Fitting a minibinder to a helix-turn-helix domain

How can a small helical protein grip a surface that mixes charged and oily groups? This site, on a helix-turn-helix domain from Faecalicoccus pleomorphus, sets lysines, arginines and aspartates among tyrosines and aliphatic side chains. A binder must cover nonpolar surface while giving a partner to any polar group it takes out of water.

The target sequence: MLLNIDKKETGKQIRRIMDEKGYTCKDIQNYLSLSCVQTVYRWLDGTNLPTLDNLYALSKLMGKPLDAFVVGVYAPDYPSIHIKEKQIQFYYA

The starting binder, 92 residues long: SEEDQKFLEYVLNDVVSSLELTLDNARRIIPELDKSELSMQAGDLIAKIEKSREVIEFAEKEGFKNKELIEKIRSLIKELEEIVEKIIKEIQ

Modelled complex:
Amino acid sequence: MLLNIDKKETGKQIRRIMDEKGYTCKDIQNYLSLSCVQTVYRWLDGTNLPTLDNLYALSKLMGKPLDAFVVGVYAPDYPSIHIKEKQIQFYYA
Amino acid sequence: SEEDQKFLEYVLNDVVSSLELTLDNARRIIPELDKSELSMQAGDLIAKIEKSREVIEFAEKEGFKNKELIEKIRSLIKELEEIVEKIIKEIQ
């Protein structure tokens, strides 16, 4: 069993803190000097994780400890030779 | 096999969670976007739809039995497609 960051729950947590503090995605884009607002949206929908630099900036902006934004998960291991080979292609593509 | 079915169910439930989160965020943020941002958002949604379709097609090919889960994913994809259609009309 592997400890991972849960991208979806981390995105929900970032959105929750943004709503609490009254920040929009465009506010985050501007404060972090991001080239497009979609970078923030991809965090919120669990597509991407923020970089460590992004998390540091969010922490300073929103007045929360850096680890307040991140949610962990233990990923299950389901070994099947046939499905496992195809899983790599789906899961990491 | 039973193990394959359990793994596919785990994967498809993850797809459900991903699509539900994407729908919620899309509905909240689309009213705030300009045309360039809407175009980029539509591209992101289309990519999510395509990936989700590939996963359920794979599961069906492998004989996945839980049809209710597949239909739930299809319903969520349809909701995303409606949002994409609305975006395309807005930027025309």

Nothing here is measured: the structures are predicted, and each binding change reflects a model's score for the interface. Every candidate adds mutations to the incumbent, the best binder so far, and is compared with it. Mutations are always in the binder.

Q: What happens with L21->H, R28->Q and E32->Y, all on the binder's first helix?

A: The candidate is far inferior by the score, and the model cannot place it with confidence. In the incumbent, L21 rests against target K8, K12 and D45, R28 forms a salt bridge with target D19, and the backbone of E32 hydrogen bonds to target K26. Histidine may be too polar for the leucine's seat, but three simultaneous changes leave the cause open.

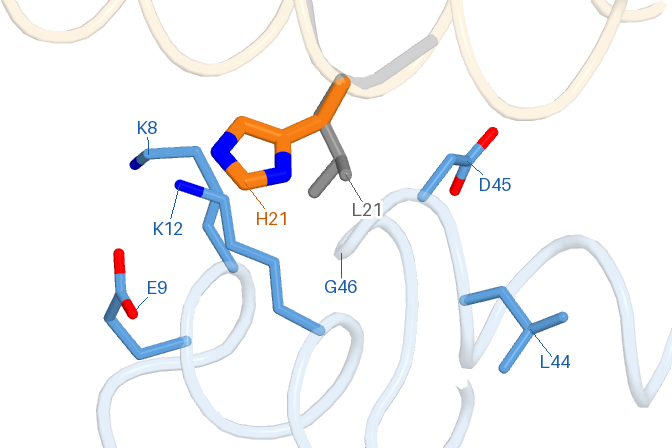
L21->H laid onto the incumbent's pose near target K8, K12 and D45, with the old side chain gray, the new one orange and target residues blue. These views use one predicted model apiece and draw its polar contacts as dashes; some don't hold up in repeat predictions, and the text doesn't count them.

Q: How do L21->I, N25->I and E54->K fare?

A: They are predicted to diminish binding sharply, and no reliable pose emerges. Binder N25 hydrogen bonds to target R15 and the backbone of target L44, which an isoleucine side chain cannot do. At 21, isoleucine keeps the oiliness but branches closer to the backbone. Binder E54 only grazes target F90.

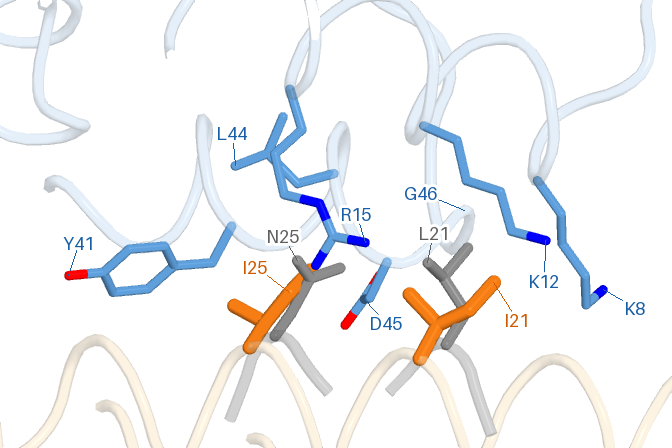
L21->I and N25->I near target K8, K12, R15 and L44.

Q: What about L33->R in the binder's loop, with E37->D and E62->M on its second helix?

A: This one is far inferior by the score, its position uncertain. Binder L33 lies against target Y41, while E37 and E62 form salt bridges with target K26 and K86. The mutations put a charge on a nonpolar contact, shorten one acid and remove the other, so any could be costly.

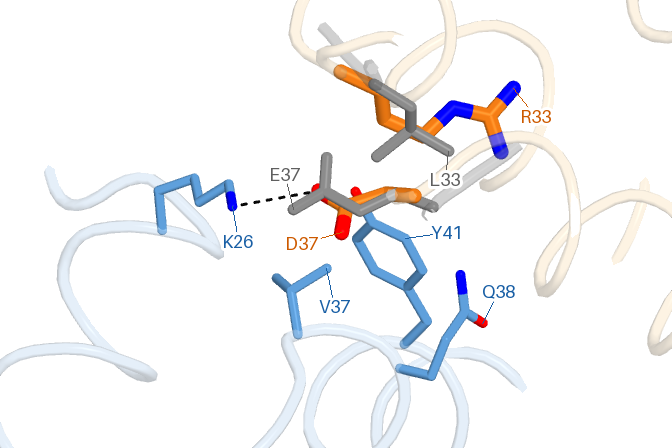
E37->D and L33->R near target K26, V37, Q38 and Y41.

Q: Suppose N25->I and E54->K come with E32->H?

A: Predicted binding drops steeply, again without a dependable pose. Losing the hydrogen bonds of binder N25 is a plausible cause shared with the earlier candidate, although E54->K appears in both too, and histidine may disturb the contact with target K26.

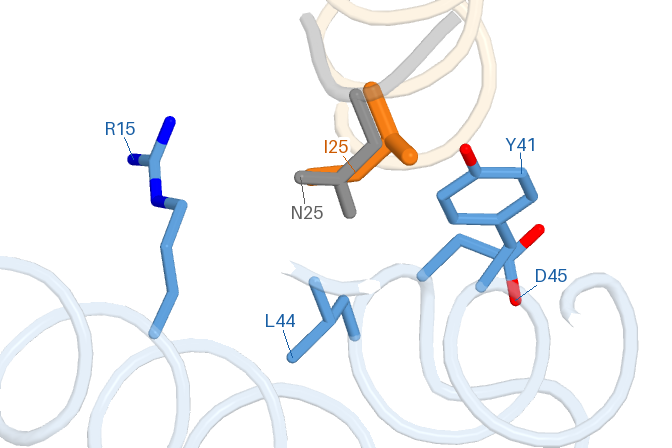
N25->I near target R15, Y41, L44 and D45.

Q: What comes of E3->R, L21->Q and I29->F?

A: The candidate is inferior by the score. Binder Q21 keeps the leucine's neighbours and hydrogen bonds to the backbones of target K8 and L44. Binder F29 reaches beyond target Y41 to R15, M18, C25 and others, while R3 finds no steady partner. Elsewhere, binder S17 leaves target K8 and binder K48 loses its bond to target T47. The new contacts do not explain the decline, though burying a polar amide at 21 may carry a cost.

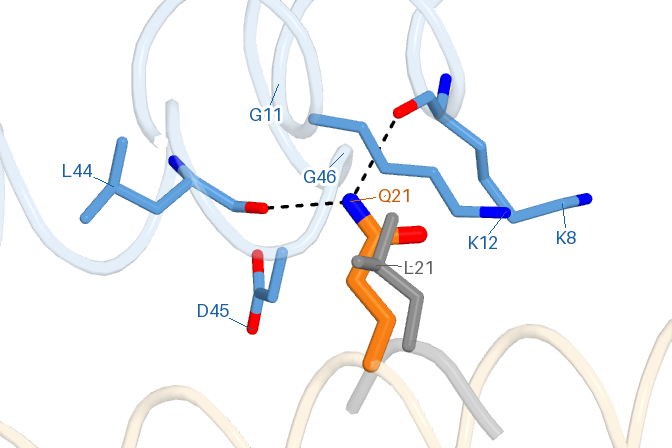
L21->Q near target K8, K12, L44 and D45.

Q: And the combination of L21->I, E37->D and E62->Q?

A: The score finds it far inferior, and its placement is unresolved. These substitutions look mild, yet isoleucine reshapes the contact with target K8 and K12, aspartate has less reach toward target K26, and glutamine lacks the charge to pair with target K86. Chemical resemblance does not guarantee a fit.

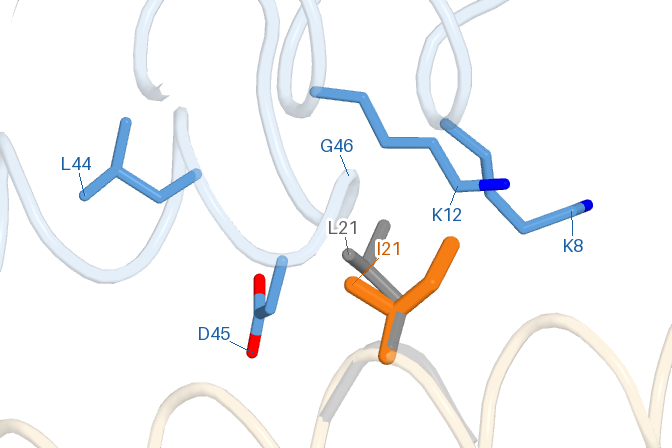
L21->I near target K8, K12, L44 and D45.

Q: Where do K6->E, D44->N and K48->E lead?

A: They are predicted to diminish binding greatly, with no trustworthy pose. Binder K6 only brushes target Y78, but D44 pairs with target R42 and K48 hydrogen bonds to target T47. Asparagine gives up the salt bridge, and a glutamate at 48 might be repelled by nearby target D45.

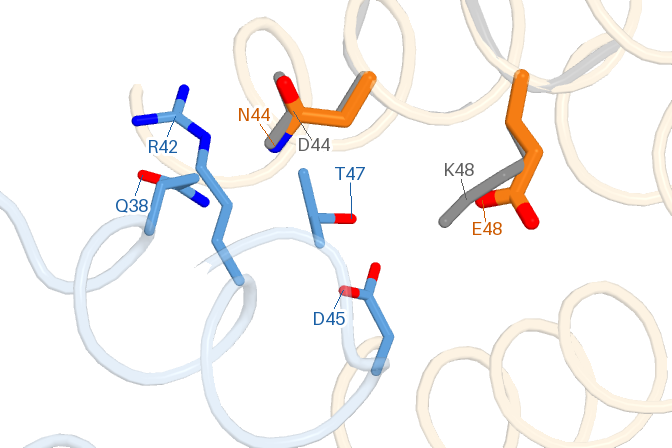
D44->N and K48->E laid onto the incumbent's pose near target Q38, R42, D45 and T47.

Q: What is the effect of R28->K, I29->N and F58->V?

A: This candidate is far inferior by the score and cannot be confidently positioned. Binder K28 would retain a positive charge near target R15, and N29 would bring a polar group against target Y41. Valine offers much less surface than binder F58, which spans target I83, K86 and F90. Lost nonpolar packing is a reasonable suspect.

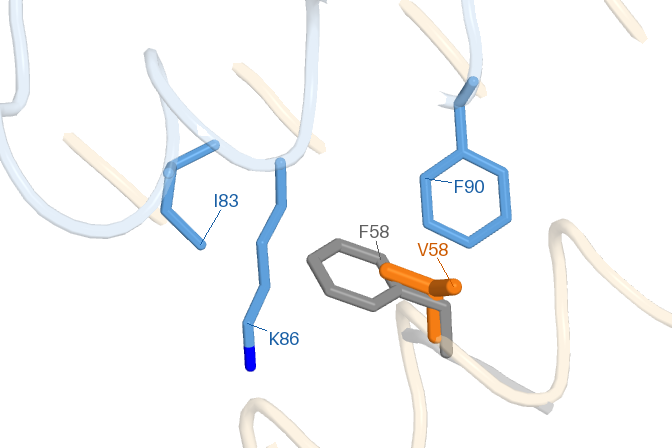
F58->V laid onto the incumbent's pose near target I83, K86 and F90.

Q: How does the binder respond to D4->S, T22->F and D44->H?

A: Predicted binding falls a long way, and the pose is uncertain. Binder D4 hydrogen bonds to target S80 and touches target I83. At 22, a bulky ring replaces a threonine that skims target D45. As with asparagine, histidine at 44 removes the acid facing target R42, which hints that this charge matters.

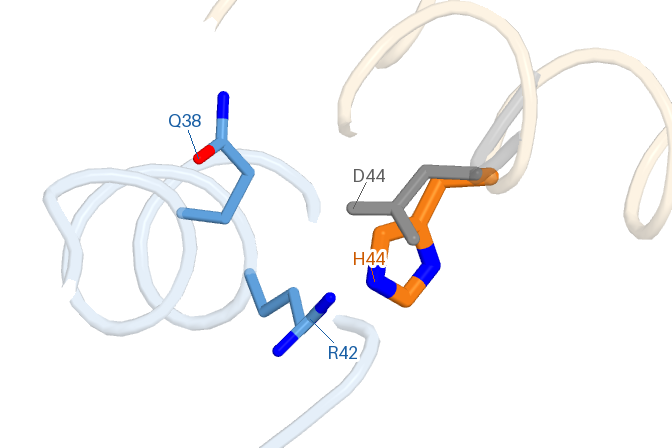
D44->H laid onto the incumbent's pose near target Q38 and R42.

Q: What do T22->S, R28->Y and I29->A bring?

A: They are predicted to boost binding, and this candidate becomes the incumbent. Binder R28 paired with target D19 but crowded the like charge of target R15. Tyrosine lies against R15 and hydrogen bonds to D19, plausibly keeping the attraction without the repulsion. Binder A29 still touches target Y41, S22 still skims target D45, and E32 gains bonds to target T24 and the backbone of C25. The credit belongs to the set.

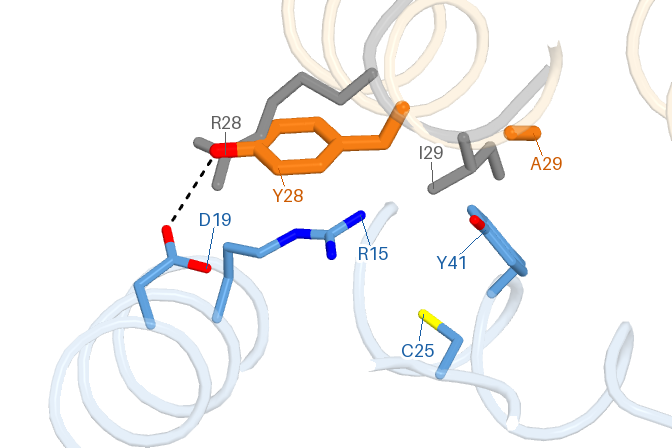
R28->Y and I29->A near target R15, D19, C25 and Y41.

Q: From there, what follows from S17->T, Y28->F and F58->Y?

A: The result is inferior by the score. Binder F28 still meets target R15 but has no hydroxyl for target D19, and binder E32 loses its bonds to target T24 and C25. Binder Y58 trades target I83 for contact and a hydrogen bond with Q87, while T17 stays on target K8. The hydroxyl at 28 seems useful, though it is not tested alone.

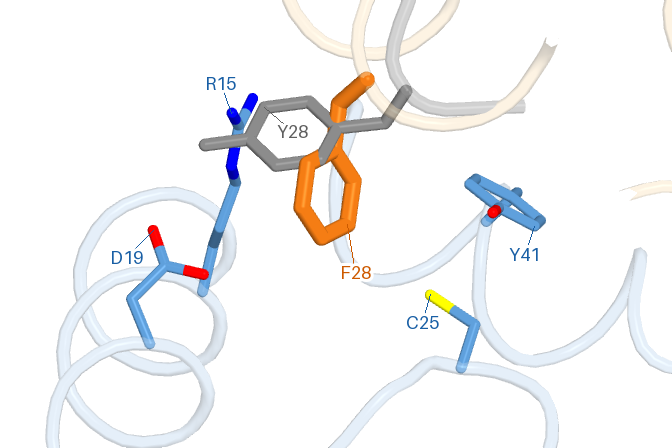
Y28->F near target R15, D19, C25 and Y41.

Q: What about E3->Y, M40->F and E54->I?

A: The score is essentially unchanged, so the incumbent stays. Binder Y3 touches target Q87 in place of P79, F40 keeps target Q38 but loses C36, and I54 lets go of target F90. Gains and losses may cancel, or these contacts may matter little.

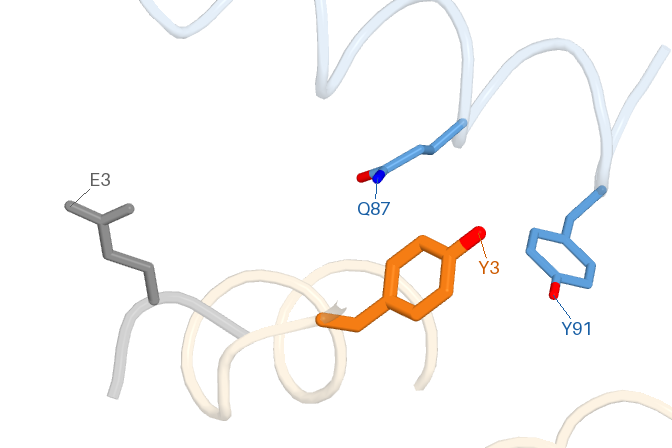
E3->Y near target Q87 and Y91, with the old binder laid onto the new pose.

Q: How do D4->E, A29->I and Q41->L compare?

A: The candidate is superior by the score and takes over as incumbent. Binder L41 gives up the glutamine's bond to target Q38 and keeps contact with target Y41. The restored binder I29 touches both that tyrosine and target C25, so better nonpolar cover of the ring may be the benefit. Binder E4 hardly meets the target. The pose also shifts, bringing binder S22 and D24 into bonds with target D45 and R15, which complicates any attribution.

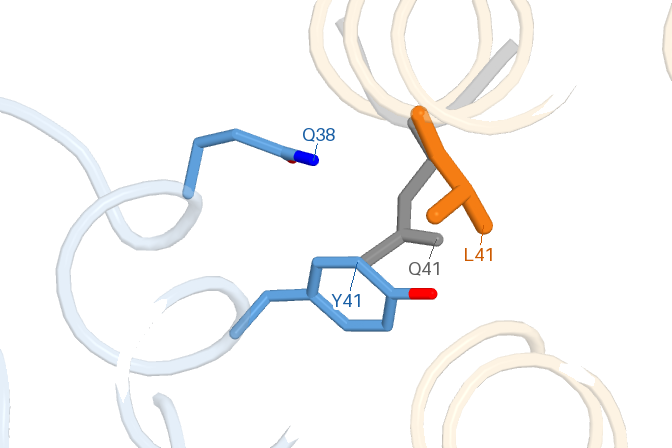
Q41->L near target Q38 and Y41.

Q: What happens with N25->S, S52->E and V55->I?

A: These are predicted to boost binding, and all are carried forward. Binder S25 loses the bond to target R15 but keeps the one to the backbone of target L44, nestling against target Y41 and D45. Unlike isoleucine, serine is a small hydrogen bond donor, which may suit this spot. Binder I55 now rests on target Y91, and binder L21 reaches target L44. Binder E52 has no steady contact.

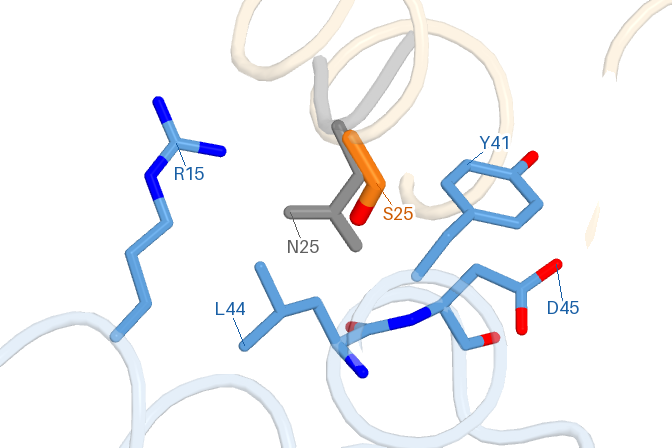
N25->S near target R15, Y41, L44 and D45.

Q: What do V11->Y, E32->K and E37->Y do?

A: They are far inferior by the score, leaving no credible pose. Binder E32 bonds to the backbones of target C25 and K26, and binder E37 pairs with the charge of K26. Removing both acids and adding a lysine probably makes that patch unwelcoming. Binder V11 only grazes target Y92, so the effect of a ring there is unclear.

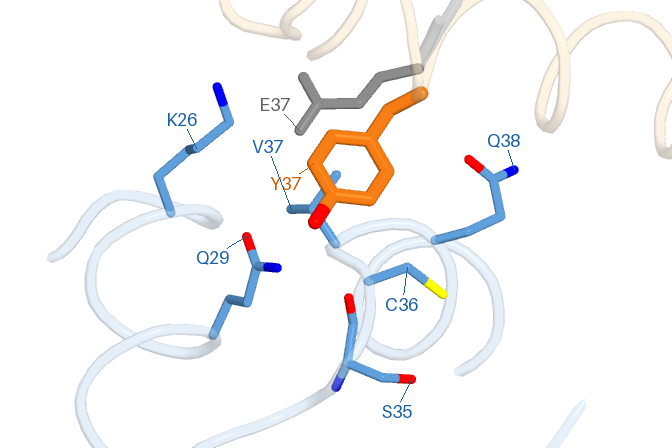
E37->Y laid onto the incumbent's pose near target K26, V37 and Q38.

Q: And V11->L, D24->Q and E32->P?

A: They are predicted to diminish binding severely, and the model settles on no pose. Proline cannot supply the glutamate's side-chain bonds to target C25 and K26, and may distort the helix. Binder D24 bonds to target R15 through its backbone, which glutamine could preserve. As in the preceding candidate, position 11 also grows, so it remains a suspect.

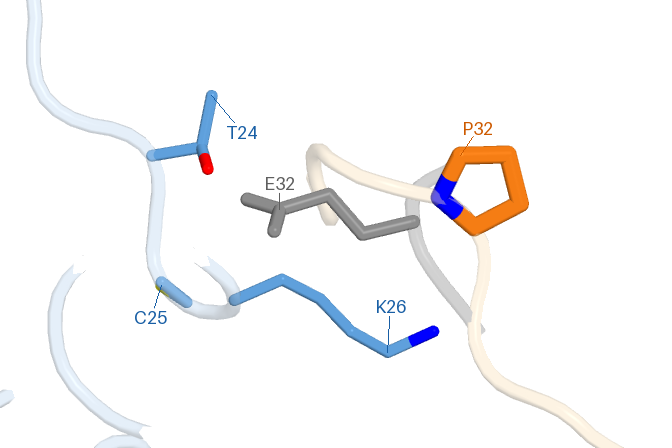
E32->P laid onto the incumbent's pose near target T24, C25 and K26.

The best design overall carries D4->E, T22->S, N25->S, R28->Y, Q41->L, S52->E and V55->I, with isoleucine back at 29. It is far superior to the start by the score, and its interface is predicted with confidence.

Its sequence: SEEEQKFLEYVLNDVVSSLELSLDSARYIIPELDKSELSMLAGDLIAKIEKEREIIEFAEKEGFKNKELIEKIRSLIKELEEIVEKIIKEIQ

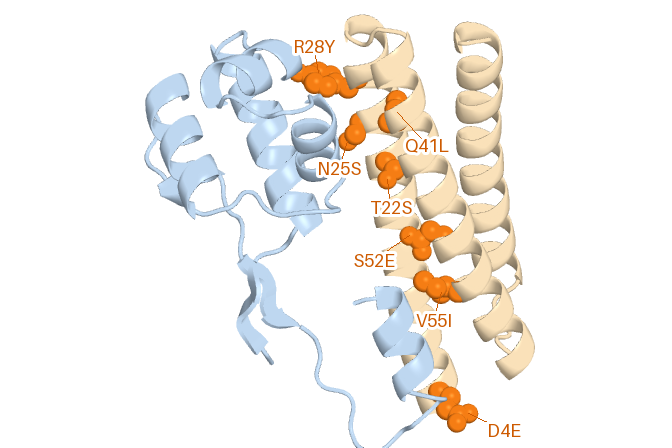
The whole final complex, with the target pale blue, the binder pale orange and side chains that differ from the start as orange spheres.

What, then, does this target want? Since mutations always come in groups, the preferences are inferences. On the binder's first helix, the predictions favor leucine at 21 against target K8 and K12, a small donor at 25 for the backbone of target L44, and tyrosine at 28 between target R15 and D19. They favor aliphatic side chains at binder 29 and 41 around target Y41. Binder F7, Y10, I55 and F58 extend the interface along the target's C-terminal stretch.

The predictions also favor keeping the binder's acids: E32 at the backbone of target C25 and K26, E37 at target K26, and D44 at target R42. Binder D14 and E62 add salt bridges to target K8 and K84. They argue against replacing L21, shortening or neutralizing the tested acids at 37, 44 and 62, or changing E32, and against isoleucine at 25, a positive charge at 28 or a small residue at 58.